The surface this antibody covered was mostly helical: a hydrophobic patch of valines, leucines and isoleucine, edged by charged side chains and an exposed histidine. It belongs to a bacterial DUF721 domain-containing protein.

Target sequence: MKRTDPKSVNQIIDEYLSHEGLTTTVDEQRAAYLWPEVVGHVINRYTTRRYVDKGVLHVYISSAPLKQELSFCRERLTADINAAIGRPVLTGIVIH

Starting antibody Fv: VH: EVQLEQSGAELMKPGASVKISCKATGYTSTFSFMEWIKQRPGHSLEWIGEIYIGLGLPYYNEKVKGKVTFTADASSNTAYMQLSSLTSEDSAVYYCARKIPTGNYWGQGTTLTVSS VL: DIELTQSPATLSVTPGDSVSLSCRASQSVYDHLHWYQQKSHESPRLLIKYASTLLSGIPSRFSGSGSGTDFTLSINSVETEDFGVYFCQQGKDPPITFGGGTKLDIK

All structures and binding outcomes here are computational predictions, and none was measured in an experiment. Numbering runs sequentially along each chain instead of following an antibody scheme. Antibody residues are labelled heavy-chain or light-chain, and unlabelled ones belong to the target. Each design made one edit to the current lead, initially the starting antibody, and was compared with it.

The first edit was heavy-chain Y52H in CDR-H2, where tyrosine lay against V42, I43, L66 and E69 and hydrogen-bonded to E69. The calculation disfavored it. Histidine kept the hydrogen bond and the V42 contact but lost I43 and L66, suggesting that the bond could not make up for poorer hydrophobic coverage.

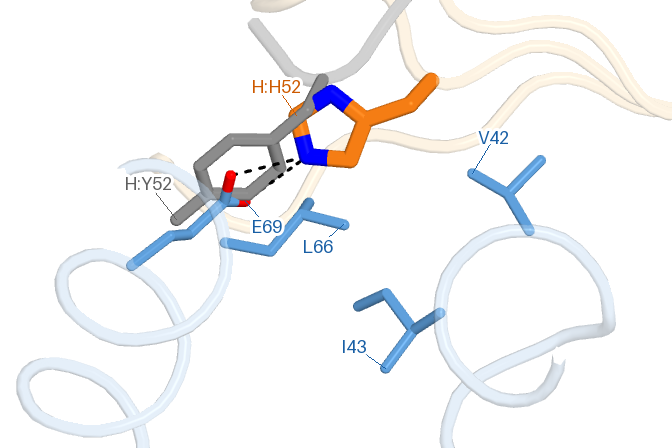
Heavy-chain Y52H near V42, I43, L66 and E69, with the old side chain gray, the new one orange and target residues blue. Dashes in these pictures mark polar contacts in a single prediction; the text follows the consensus of the predictions, so the two can differ.

Light-chain I96V shortened a CDR-L3 side chain that rested on H41. Predicted affinity stayed about level. Valine only grazed H41, while heavy-chain W47 picked up contact with that histidine and perhaps compensated.

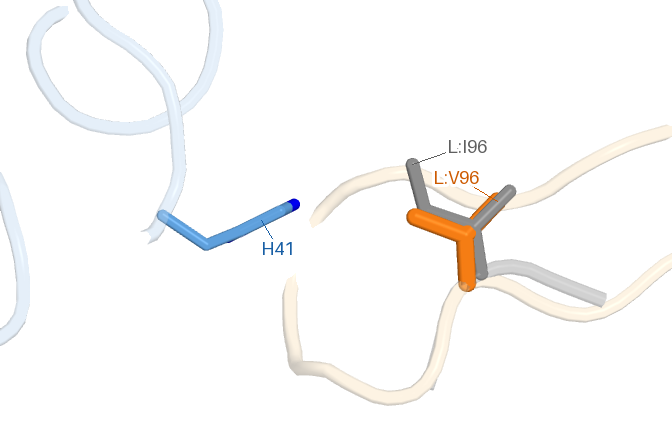
Light-chain I96V beside H41.

Nearby, light-chain P94Q replaced a proline that also leaned on H41. The modelled interface was essentially as good as before. Glutamine maintained that contact and added a hydrogen bond to N44, which may have been worth little where water could compete for it.

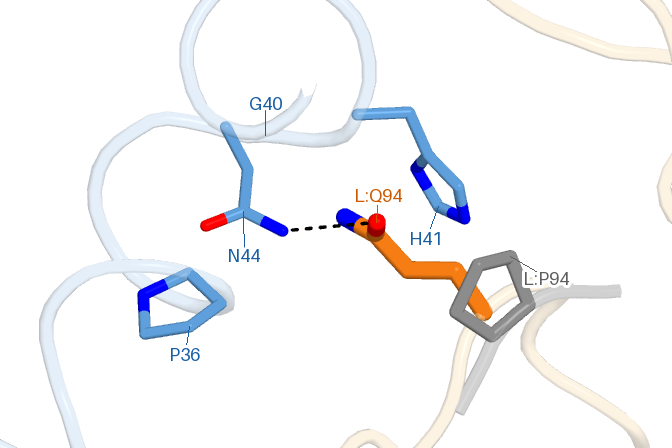
Light-chain P94Q with P36, G40, H41 and N44.

Heavy-chain L55P changed a CDR-H2 leucine that covered P65, L66 and E69. This was predicted to impair binding. Proline left P65 and L66 and scarcely reached E69, so it was probably too short to cover this end of the patch.

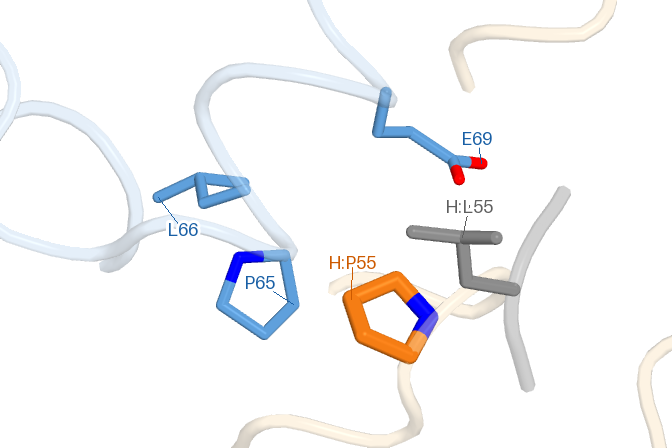
Heavy-chain L55P opposite P65, L66 and E69.

In CDR-H1, heavy-chain F31V removed an aromatic ring that touched V39, I43 and L77. Predicted affinity increased, and the design became the current lead. Valine retained only L77, so the contacts do not explain the gain. One possibility is that phenylalanine had been too bulky for a comfortable fit.

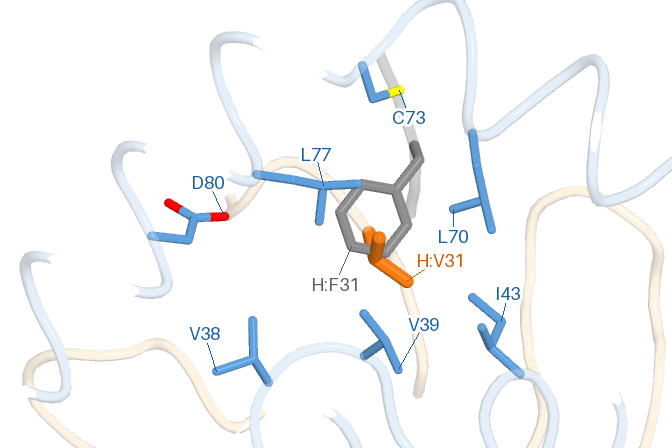
Heavy-chain F31V among target residues including V39, I43 and L77.

Next door, heavy-chain T30A replaced a threonine that hydrogen-bonded to D80. The modelled interface improved greatly, and the current lead now carried both CDR-H1 edits. Alanine nestled against C73, R76 and L77 and bonded to D80 through its backbone, while the backbone of heavy-chain S29 gained a hydrogen bond to R76. Heavy-chain V31 gave up L77. The smaller residue seems to have let the loop settle closer to the helix, where its main chain could do the polar work.

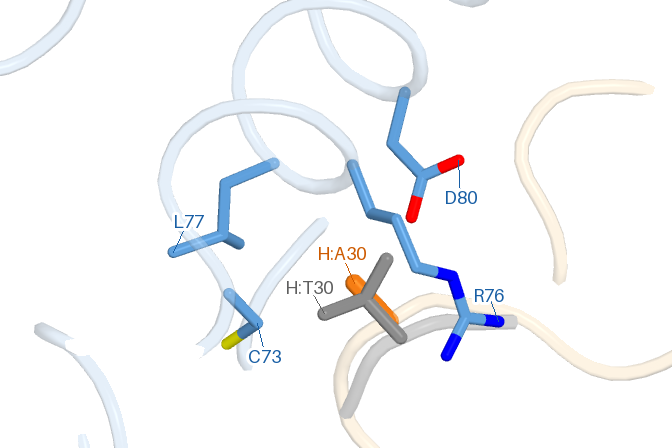
Heavy-chain T30A with C73, R76, L77 and D80.

Light-chain I96V was then tried on this new background, where isoleucine still touched H41. The calculation had no real preference between the two. This time valine kept the contact, so either branched hydrophobic side chain appeared adequate.

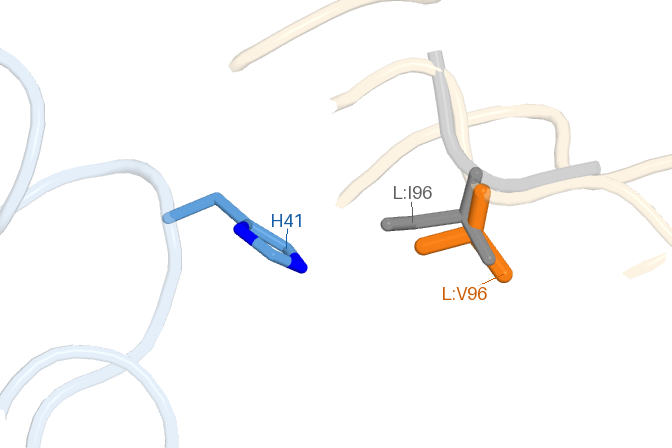
Light-chain I96V next to H41.

Heavy-chain A30P replaced the alanine that sat against C73, R76 and L77 with its backbone bonded to D80. The edit was predicted to destabilize the complex. Proline still met C73 and R76, but the L77 contact and the D80 bond disappeared, as did the bond from heavy-chain S29 to R76. Proline has no backbone NH to donate, a likely drawback facing an aspartate.

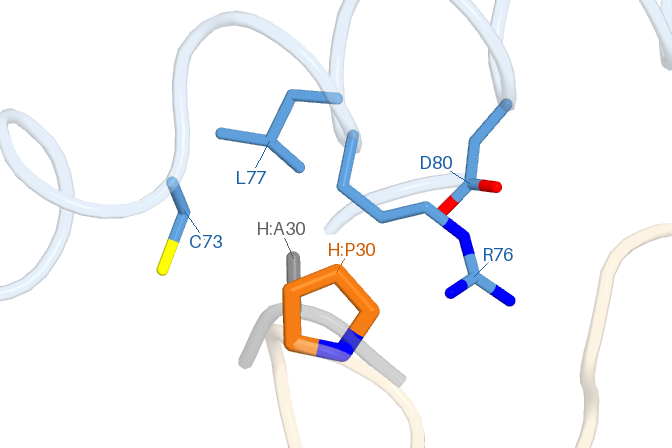
Heavy-chain A30P facing C73, R76, L77 and D80.

Light-chain P94A put a methyl group in place of the proline ring against H41. Predicted binding hardly changed. Alanine still touched the histidine, and the backbone of light-chain G91 gained a hydrogen bond to it, suggesting that the ring itself was dispensable.

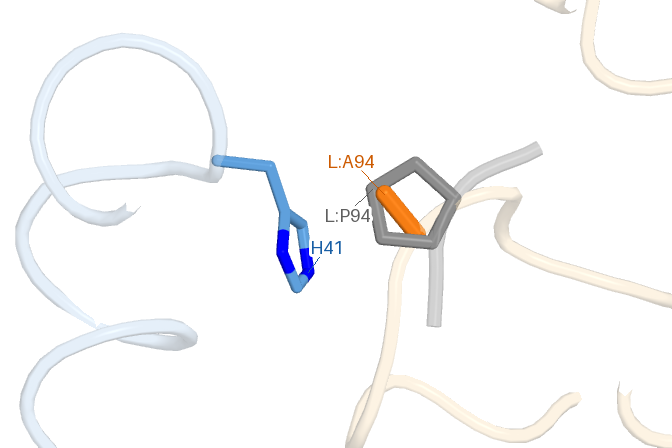
Light-chain P94A beside H41.

Heavy-chain Y52V returned to the tyrosine spanning V42, I43 and L66 and bonded to E69. Predicted affinity decreased sharply. Valine held V42 and I43 but reached neither L66 nor E69, and heavy-chain A30 lost C73 and R76. Histidine had preserved the hydrogen bond and valine part of the hydrophobic contact, but both missed L66. Tyrosine apparently suited the site by combining reach, a broad ring and a polar tip.

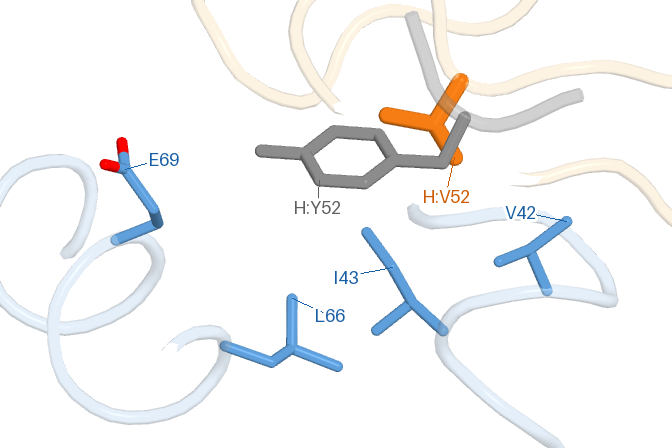
Heavy-chain Y52V with V42, I43, L66 and E69.

In CDR-L1, light-chain H32I replaced a histidine that only brushed Y33 and E37. The calculation rated the design about equal to the current lead. Isoleucine made fuller contact with Y33, L34 and E37, but light-chain Y50 lost Y33, so some of the new packing may simply have replaced old packing.

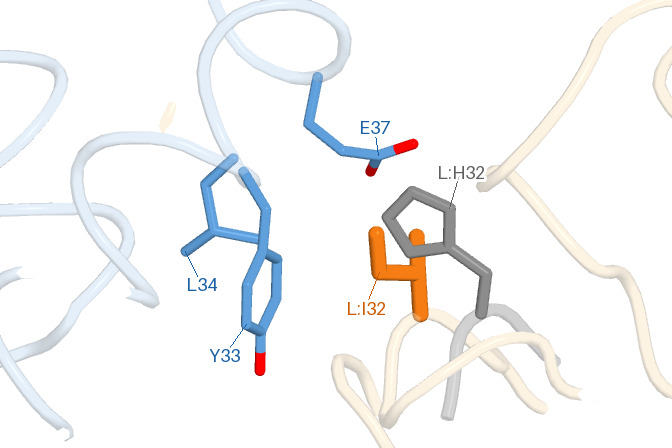
Light-chain H32I near Y33, L34 and E37.

Heavy-chain P101S altered a CDR-H3 proline lying against D80, A83 and A84. The modelled interface deteriorated badly. Serine left all of these and touched V38 instead. Proline probably offered both a nonpolar surface suited to the alanines and a constraint on the loop's shape, neither of which serine could supply.

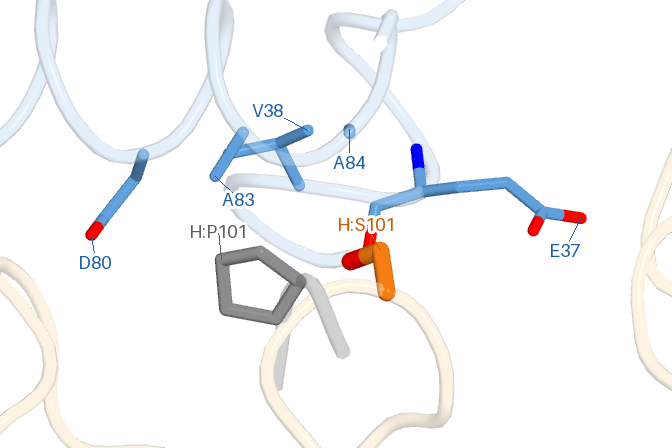
Heavy-chain P101S with E37, V38, D80, A83 and A84.

Light-chain P94S introduced a hydroxyl where proline rested on H41. The calculation disfavored this design. Serine made only glancing contact with the histidine, whereas glutamine and alanine had both stayed against it. Keeping that contact may have mattered more than polarity as such, though contacts also shifted elsewhere.

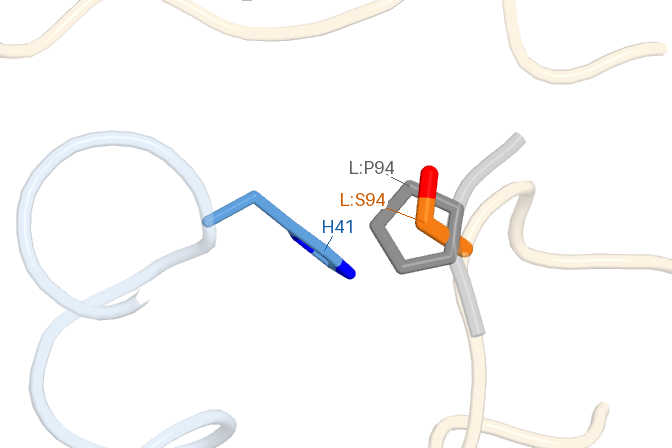
Light-chain P94S next to H41.

Heavy-chain P58S changed a CDR-H2 proline whose backbone hydrogen-bonded to R45. Predicted affinity was much the same. Serine lost the bond and only skimmed V42 and R45, which suggests that this interaction contributed little.

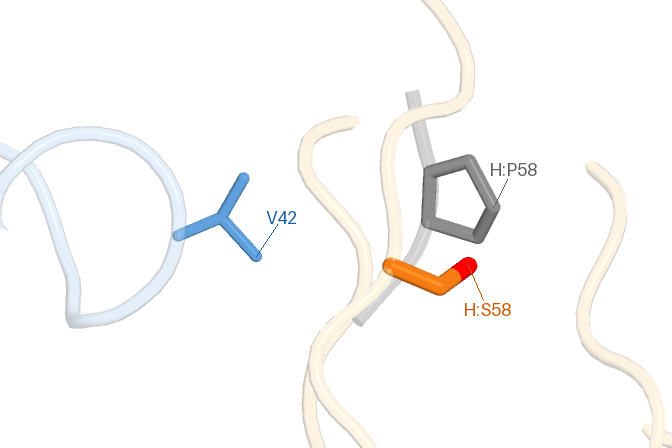
Heavy-chain P58S near V42.

Light-chain H34K replaced a histidine in faint contact with E37. The complex was predicted to be about as stable as before. Lysine formed a salt bridge with E37, but heavy-chain K99 already paired with that glutamate. Another positive charge may have gained no more than it cost to draw it out of water.

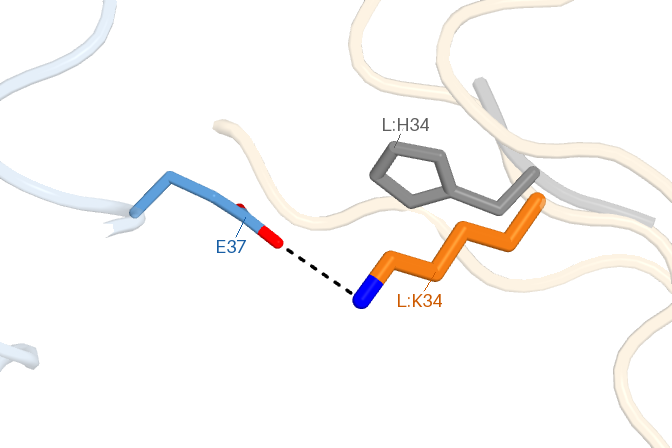
Light-chain H34K opposite E37.

Heavy-chain S29N enlarged the CDR-H1 serine whose backbone bonded to R76. The modelled interface neither improved nor deteriorated appreciably. Asparagine preserved that bond and also touched and hydrogen-bonded to D80. With the aspartate already engaged by heavy-chain A30, the addition perhaps had little to offer.

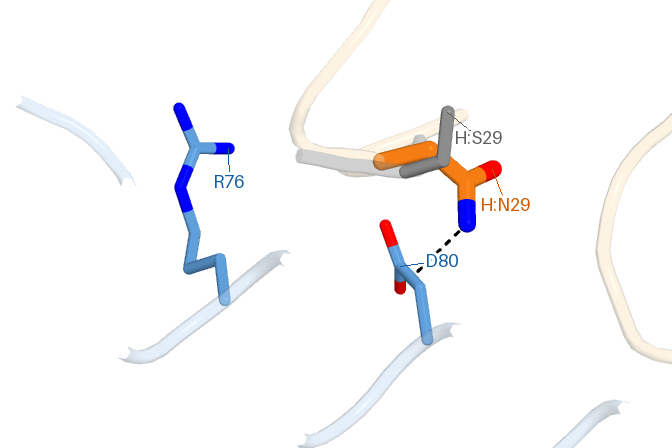
Heavy-chain S29N with R76 and D80.

Heavy-chain Y59R exchanged a CDR-H2 tyrosine that lay across H41, V42 and R45. This was predicted to impair binding severely. Arginine was left with a trace of contact with V42, and the antibody shifted on the target, breaking the salt bridges from heavy-chain K99 to E37 and from light-chain D31 to R30. Losing the ring and placing a positive charge near R45 could both have contributed.

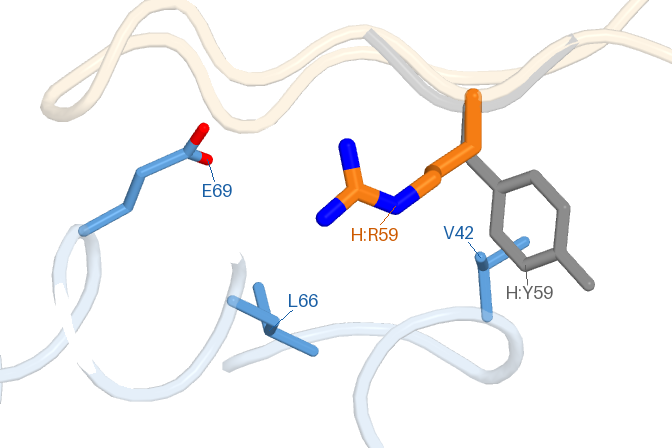
Heavy-chain Y59R with V42, L66 and E69, showing the old antibody laid onto the new pose.

The best design overall carried just heavy-chain F31V and T30A. The calculation strongly favored it over the starting antibody and modelled its interface with confidence.

Its sequence: VH: EVQLEQSGAELMKPGASVKISCKATGYTSAVSFMEWIKQRPGHSLEWIGEIYIGLGLPYYNEKVKGKVTFTADASSNTAYMQLSSLTSEDSAVYYCARKIPTGNYWGQGTTLTVSS VL: DIELTQSPATLSVTPGDSVSLSCRASQSVYDHLHWYQQKSHESPRLLIKYASTLLSGIPSRFSGSGSGTDFTLSINSVETEDFGVYFCQQGKDPPITFGGGTKLDIK

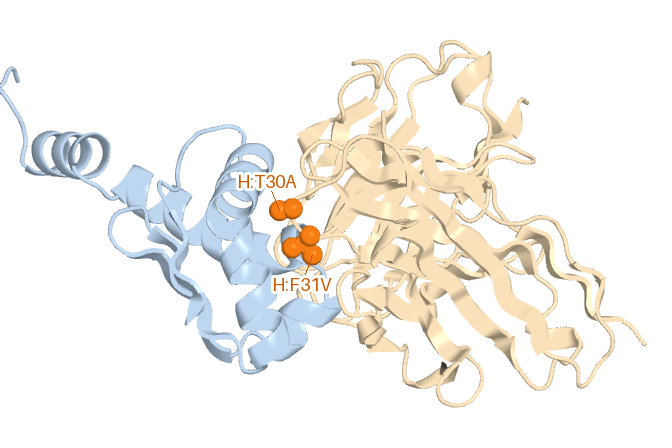
The whole final complex, with the target pale blue, the antibody pale orange and the side chains that differ from the start as orange spheres.

For this target, the predictions favored a compact CDR-H1. That meant alanine at heavy-chain 30, fitted against C73, R76 and L77 with its backbone free to bond to D80, and valine at heavy-chain 31, which ended up against V39 and I43. In CDR-H2 they favored larger side chains: tyrosine at heavy-chain 52 to span the hydrophobic patch and reach E69, leucine at heavy-chain 55 over P65 and L66, and tyrosine at heavy-chain 59 along H41, V42 and R45. In CDR-H3 they preferred proline at heavy-chain 101, against A83 and A84.

The salt bridges from heavy-chain K99 and light-chain D31 were also part of the final interface, though neither residue was edited. The light-chain positions tested were more forgiving, provided light-chain 94 stayed against H41, and extra side-chain hydrogen bonds or charge pairs brought no clear predicted gain. The calculations argued against proline at heavy-chain 30 or 55, smaller residues at heavy-chain 52, arginine at heavy-chain 59, and serine at heavy-chain 101 or light-chain 94.